User: The target is a blue (type 1) copper domain-containing protein from Pseudomonadota.

Target sequence: MKNLGKGWLLAAWLAASAMASAGTQTVEISKFAFTPKEVTVAPGTKVAWVNHDEIPHTVSTRDKAFTSKALDTDDRYEHVFDKEGDYAYFCAVHPYMTGVVHVRKP

Starting minibinder: DREDDKKLYFNEFKFREKDYIKKVDDIIKNADEDEKEKKLEELKEDFFEAMKILMEMFLKKFMPDYYNQ

A model of the two together, with the target as the first chain:
């Protein structure tokens, strides 16, 4: 009877470990720039943008693969990247503000 | 400061307008004739999208009763 719990505990531990496999990458928006300008992440990673400028910015793509609403000061936008590729984005208010998310298997 | 924040928006509106005018002039002077219409249309779309975003955020931030009604 008591040994039945060991198999269950191991399965629960492995399941919890698998569920914690992807992290969060932050990109800071400040001084009219995305920092880091380019980031490389694994598939399943959440990328979070946070605006620290007093002027609003967006995280926009030309092909509309993902596009944020306007981000006021301290606003946050998140996107989960599941598929390998290179995802160029820009601020729609300031098109010279550009960045890239590279999604690559480890 | 709220009044300093408004000034930042006003300066940004002015900067975007000046930048647009300069870029229109550059396209007229320098682009191939068969590309001018497309480049001007793309520039216009980008400019008005930027101005729309700035105006909506300005209204939301400084005139929230108007914006939210």
């Amino acid at each position: 009877m008591k040994n039945l719990g060991k198999g269950w505990l191991l399965a629960a531990w492995l399941a919890a470990s698998a569920m914690a496999s992807a992290g969060t990458q932050t990109v800071e928006i400040s001084k009219f720039a995305f920092t880091p300008k380019e980031v490389t992440v694994a598939p399943g990673t959440k990328v979070a943008w946070v605006n620290h400028d007093e002027i609003p910015h967006t995280v926009s793509t030309r092909d509309k693969a993902f596009t944020s609403k306007a981000l006021d000061t301290d606003d946050r936008y998140e996107h989960v990247f599941d598929k390998e590729g290179d995802y160029a984005y820009f601020c729609a208010v300031h098109p010279y503000m550009t960045g890239v998310v590279h999604v690559r298997k480890p | 400061d709220r009044e300093d924040d408004k000034k930042l928006y006003f300066n940004e509106f002015k900067f975007r307008e000046k930048d647009y005018i300069k870029k229109v002039d550059d396209i007229i002077k320098n682009a191939d004739e068969d590309e001018k219409e497309k480049k001007l249309e793309e520039l216009k779309e980008d400019f008005f999208e930027a101005m729309k975003i700035l105006m909506e955020m300005f209204l939301k931030k400084f005139m929230p009763d108007y914006y939210n009604q």

All structures and binding effects here are computed rather than measured, reflecting a prediction model's view of the interface.

How does the first step, p.Leu8Lys + p.Glu49Arg + p.Leu54Val, fare?

Advisor: It ranks far lower than the start. Originally, binder Leu8 in helix 1 rests against target Glu54, while in helix 2, Glu49 grazes target Ala92 and Leu54 meets target Pro56 and Val93. The variant cannot be placed reliably. Lost nonpolar contact may be responsible, but no single substitution can be blamed.

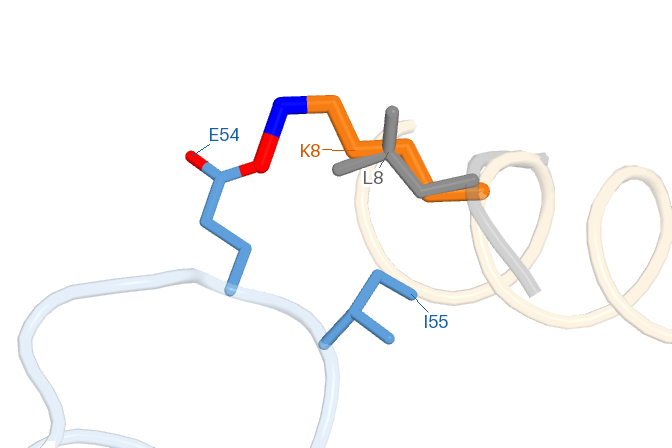
Close-up of p.Leu8Lys, with the old side chain gray, the new one orange, and target Glu54 and Ile55 blue. The close-ups each come from a single predicted structure, whose polar contacts are dashed; the text goes by what most predictions agree on, which may be fewer bonds.

User: What about p.Met57Asn?

Advisor: It is far inferior by the score. Met57 in helix 2 lies across target Pro56, Ala70 and Asp72. Short, polar asparagine probably cannot cover that surface, and the binding position becomes uncertain.

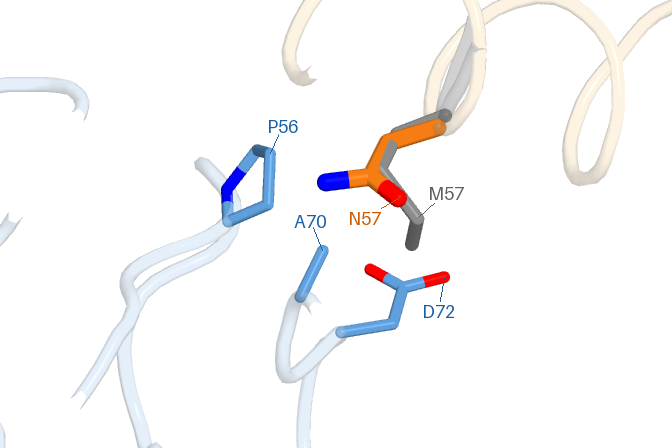
The p.Met57Asn variant laid onto the earlier pose, beside target Pro56, Ala70 and Asp72.

User: And p.Ile21Lys?

Advisor: This ranks higher and becomes the best design so far. Neither side chain at this helix 1 position touches the target consistently, so contacts do not explain the gain.

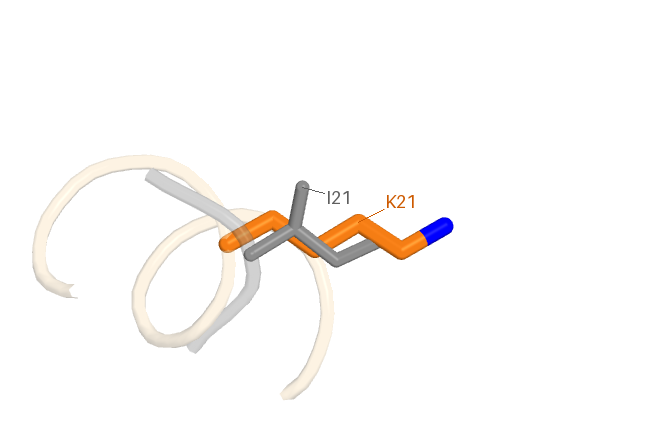
Close-up of p.Ile21Lys, with no target residue near enough to draw.

User: What does p.Leu54Met do on that background?

Advisor: The design ranks far lower. Methionine keeps target Val93 but loses Pro56, although binder Arg16 gains a hydrogen bond to the Val93 backbone. Leucine's shape seems to matter beyond its being nonpolar.

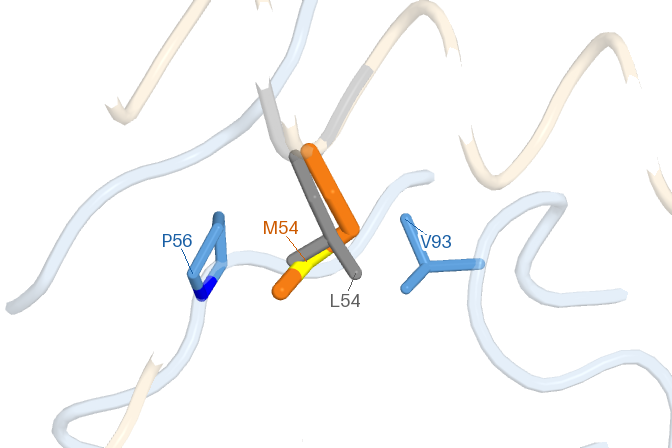
Close-up of p.Leu54Met with target Pro56 and Val93.

User: How about p.Asp5Asn + p.Glu12Ile + p.Glu49Trp?

Advisor: By the score, it is far inferior. In helix 1, it removes Asp5's negative charge near target Glu54, but also Glu12's hydrogen bond to target His94, which isoleucine's side chain cannot make. Tryptophan adds bulk where Glu49 skims target Ala92. No dependable complex emerges, and these effects cannot be separated.

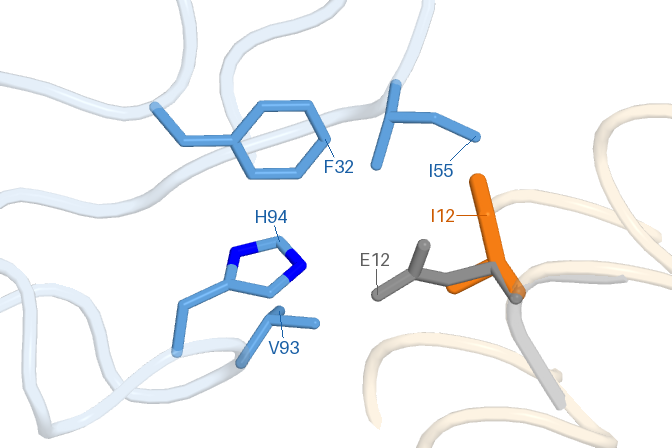
The p.Glu12Ile substitution laid onto the earlier pose, with target Phe32, Ile55, Val93 and His94.

User: And p.Glu12Asn alone?

Advisor: It ranks lower. Asparagine still touches target Ile55 and hydrogen-bonds to His94, but no longer packs against that histidine. Binder Arg16 gains target Pro95, while binder Ile53 and Leu54 lose target Thr58 and Pro56, respectively. The shorter side chain may keep its bond at the expense of the surrounding fit.

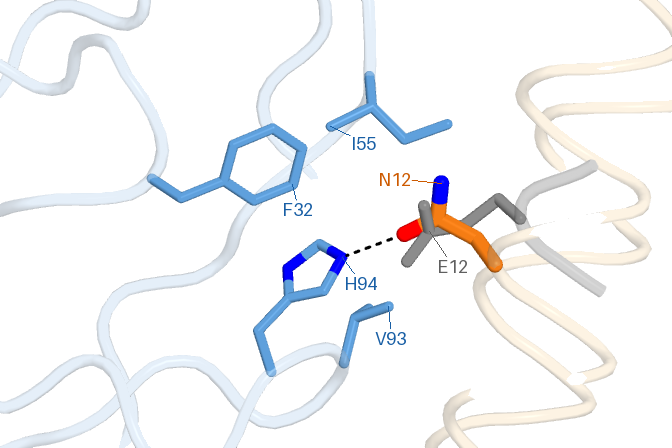
Close-up of p.Glu12Asn with target Phe32, Ile55, Val93 and His94.

User: What happens with p.Asp4Arg + p.Asp5Lys?

Advisor: The pair is superior by the score and is carried forward. In helix 1, Arg4 forms a salt bridge with target Glu54, where Asp4 has no lasting contact. Lys5 only brushes Glu54 but removes a like charge beside it. Better charge matching is the likely reason, though either substitution could contribute.

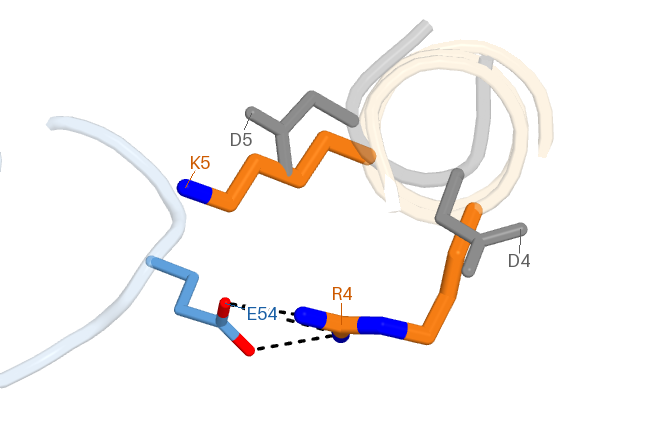
Close-up of p.Asp4Arg + p.Asp5Lys with target Glu54.

User: How does p.Lys5Tyr + p.Arg16Tyr + p.Glu49Leu compare?

Advisor: It ranks far lower than the best design so far. Tyr5 packs against and hydrogen-bonds to target Glu54. In helix 1, Tyr16 keeps arginine's hydrogen bond to the target Val93 backbone, adds one to the His94 backbone and lies against both residues. Leu49 settles on target Ala92. These added contacts do not explain the drop.

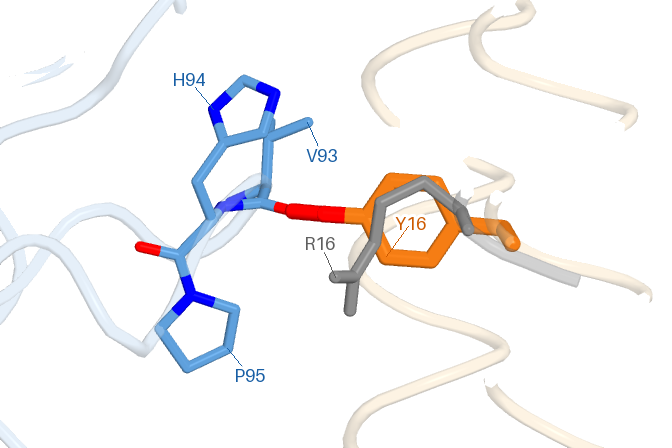
Close-up of p.Arg16Tyr with target Val93, His94 and Pro95.

User: And p.Arg16Met?

Advisor: This step ranks higher and is kept. Methionine trades the backbone hydrogen bond for packing against target Val93, while binder Leu54 loses touch with that valine. A flexible nonpolar chain may suit this spot.

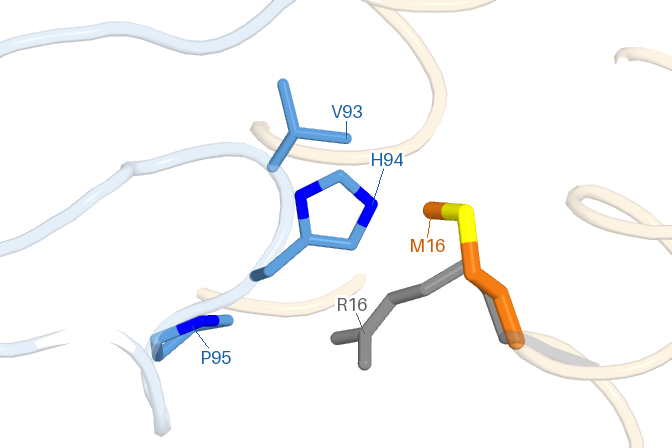
Close-up of p.Arg16Met with target Val93, His94 and Pro95.

User: What comes of p.Leu8Phe + p.Tyr9Asp?

Advisor: The result is far inferior by the score. Residue 8 moves from target Glu54 to Pro56, and Asp9 gives up tyrosine's packing against target Ile55 and Pro56. The binder shifts: its Asp19 reaches target Pro95 and Tyr96, and its Tyr20 hydrogen-bonds to the target Ala92 backbone. Meanwhile Arg4 loses its salt bridge, Ala50 loses target Val93, and Leu54 loses target Pro56. A small charged residue plausibly suits the nonpolar patch poorly, but Phe8 may share the blame.

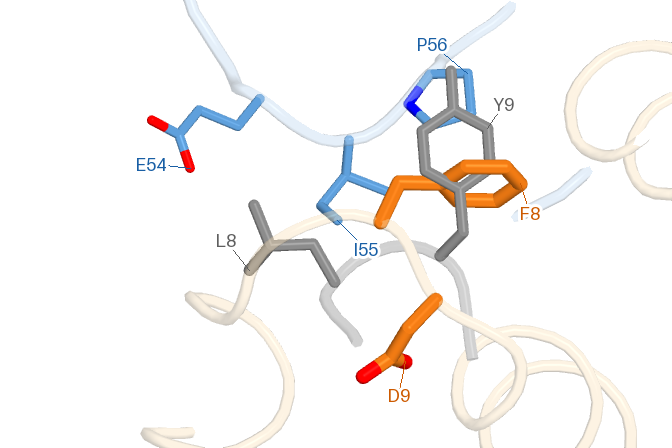
Close-up of p.Leu8Phe + p.Tyr9Asp, with the old binder laid onto the new pose beside target Glu54, Ile55 and Pro56.

User: What about p.Phe15Glu + p.Met16Arg + p.Leu43Ala?

Advisor: It ranks higher, becoming the best design so far. The restored Arg16 lies against target His94 as well as Val93. Binder Leu54 regains target Val93, and binder Ile53 loses target Thr58. Positions 15 in helix 1 and 43 in helix 2 have no consistent target contact before or after. Since methionine outranks arginine when changed alone, those substitutions may help indirectly, but neither is isolated.

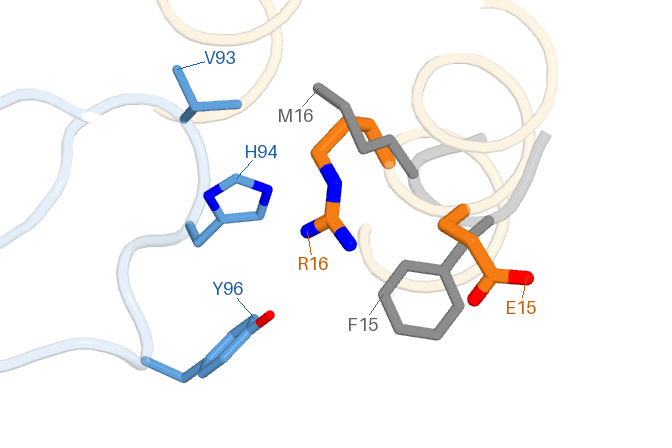
Close-up of p.Phe15Glu + p.Met16Arg with target Val93, His94 and Tyr96.

User: And p.Glu12Tyr?

Advisor: That ranks far lower. Glu12 sits against target Phe32 and Ile55 and hydrogen-bonds to His94. Tyrosine instead bonds to the Ile55 backbone and packs against Ile55 and Pro56. Binder Leu8 loses target Glu54, binder Tyr9 loses target Ile55, and binder Arg16 swaps its packing against target Val93 for a backbone hydrogen bond. The ring seems too bulky here.

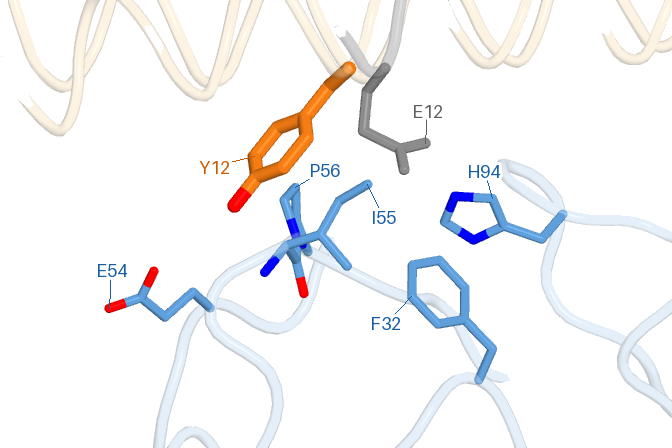
Close-up of p.Glu12Tyr with target Phe32, Glu54, Ile55, Pro56 and His94.

User: How does p.Tyr9Phe + p.Glu12Gln + p.Arg16Ile fare?

Advisor: It ranks about level and is not adopted. Phe9 and Gln12 preserve their predecessors' contacts, suggesting that neither the hydroxyl nor the charge is essential. Ile16 only grazes target Val93, which binder Leu54 loses. Binder Glu42 gains a salt bridge to target Arg62 and binder Ile53 regains target Thr58, so gains may offset losses.

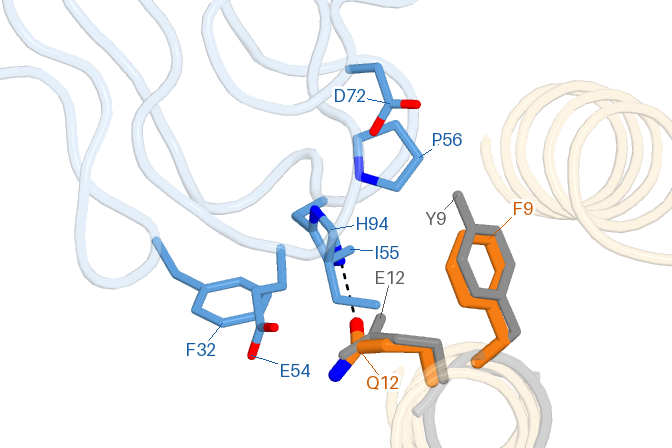
Close-up of p.Tyr9Phe + p.Glu12Gln with target residues including Phe32, Ile55, Pro56 and His94.

User: What does p.Ile53Glu do?

Advisor: It makes the design far inferior by the score. Ile53 in helix 2 covers target Val93, and with glutamate the binder has no reliable placement. Burying a charge against valine is probably costly.

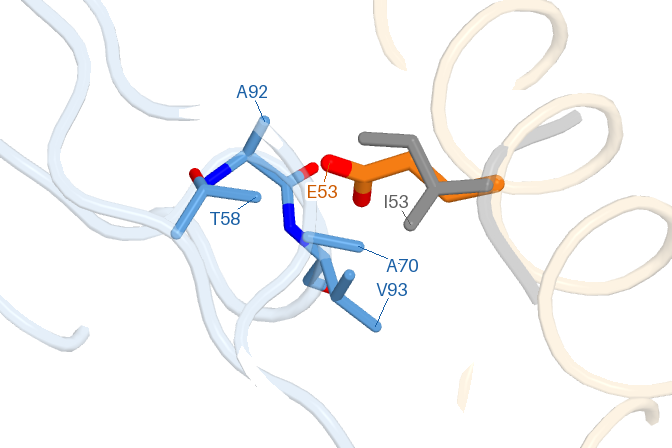
The p.Ile53Glu variant laid onto the earlier pose, with target Thr58, Ala70, Ala92 and Val93.

User: And p.Leu54Ile + p.Met57Arg?

Advisor: Together they rank far lower. Both original residues meet target Pro56, with Leu54 also on target Val93 and Met57 on target Ala70 and Asp72. The variant's docking is uncertain. Altered branching, added charge or both may spoil the fit.

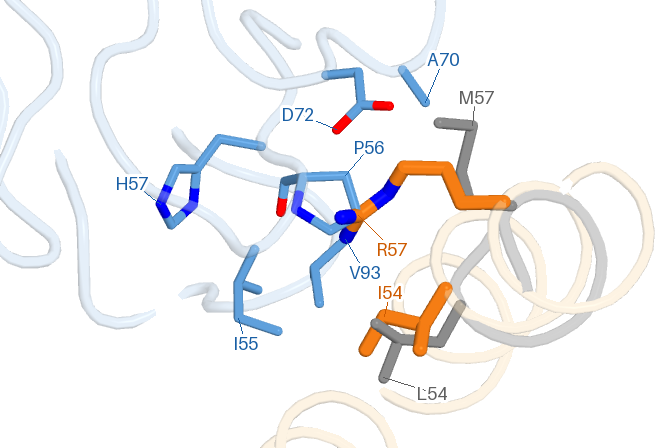
The p.Leu54Ile + p.Met57Arg variant laid onto the earlier pose, with target residues including Pro56, Ala70, Asp72 and Val93.

User: What about p.Asp46Thr?

Advisor: The ranking is essentially unchanged, and the substitution is not kept. Asp46 in helix 2 forms a salt bridge with target Arg62, whereas threonine lightly touches target Ala92 and Pro95. Binder Lys61 gains packing against target Asp72. The Arg62 bridge appears dispensable.

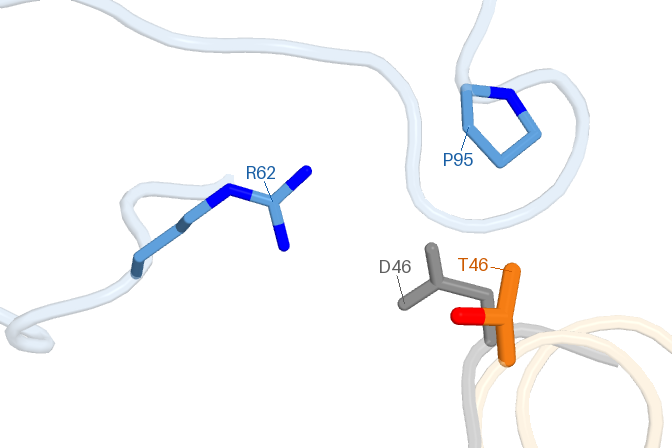
Close-up of p.Asp46Thr with target Arg62 and Pro95.

User: Which design is best overall?

Advisor: The one carrying p.Asp4Arg + p.Asp5Lys + p.Phe15Glu + p.Ile21Lys + p.Leu43Ala. It ranks far higher than the start, and its interface is predicted with confidence.

Its sequence: DRERKKKLYFNEFKEREKDYKKKVDDIIKNADEDEKEKKLEEAKEDFFEAMKILMEMFLKKFMPDYYNQ

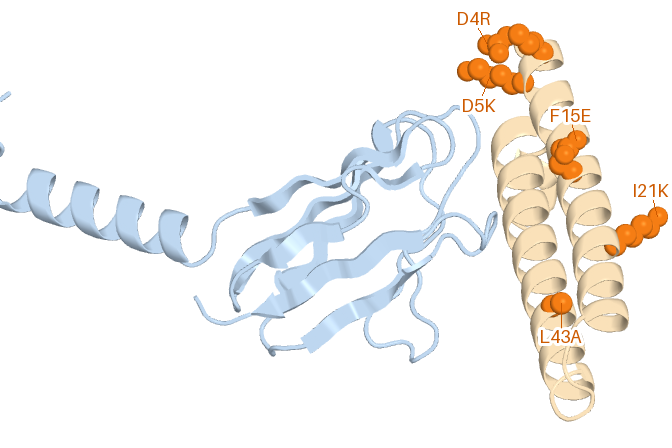
The whole final complex, with the target pale blue, the binder pale orange and side chains that differ from the start as orange spheres.

User: What does this target want from a binder?

Advisor: The predictions favor nonpolar cover for target Ile55, Pro56 and Val93, supplied by an aromatic ring at binder position 9 and by Ala50, Ile53, Leu54 and Met57. At position 12 they favor a medium-length polar side chain that hydrogen-bonds to target His94: glutamate, or possibly glutamine. Position 16 suits a long, flexible arginine or methionine against target Val93.

Around that core, the favored design offers target Glu54 positive charge at positions 4 and 5 and packing from Leu8. Binder Lys61 pairs with target Asp72, though no step tests it, while Asp46 looks replaceable.

The predictions argue against polar or charged replacements in the nonpolar core, reshaping Leu54, and a shorter or much bulkier residue at position 12. Extra contacts alone do not ensure better predicted binding.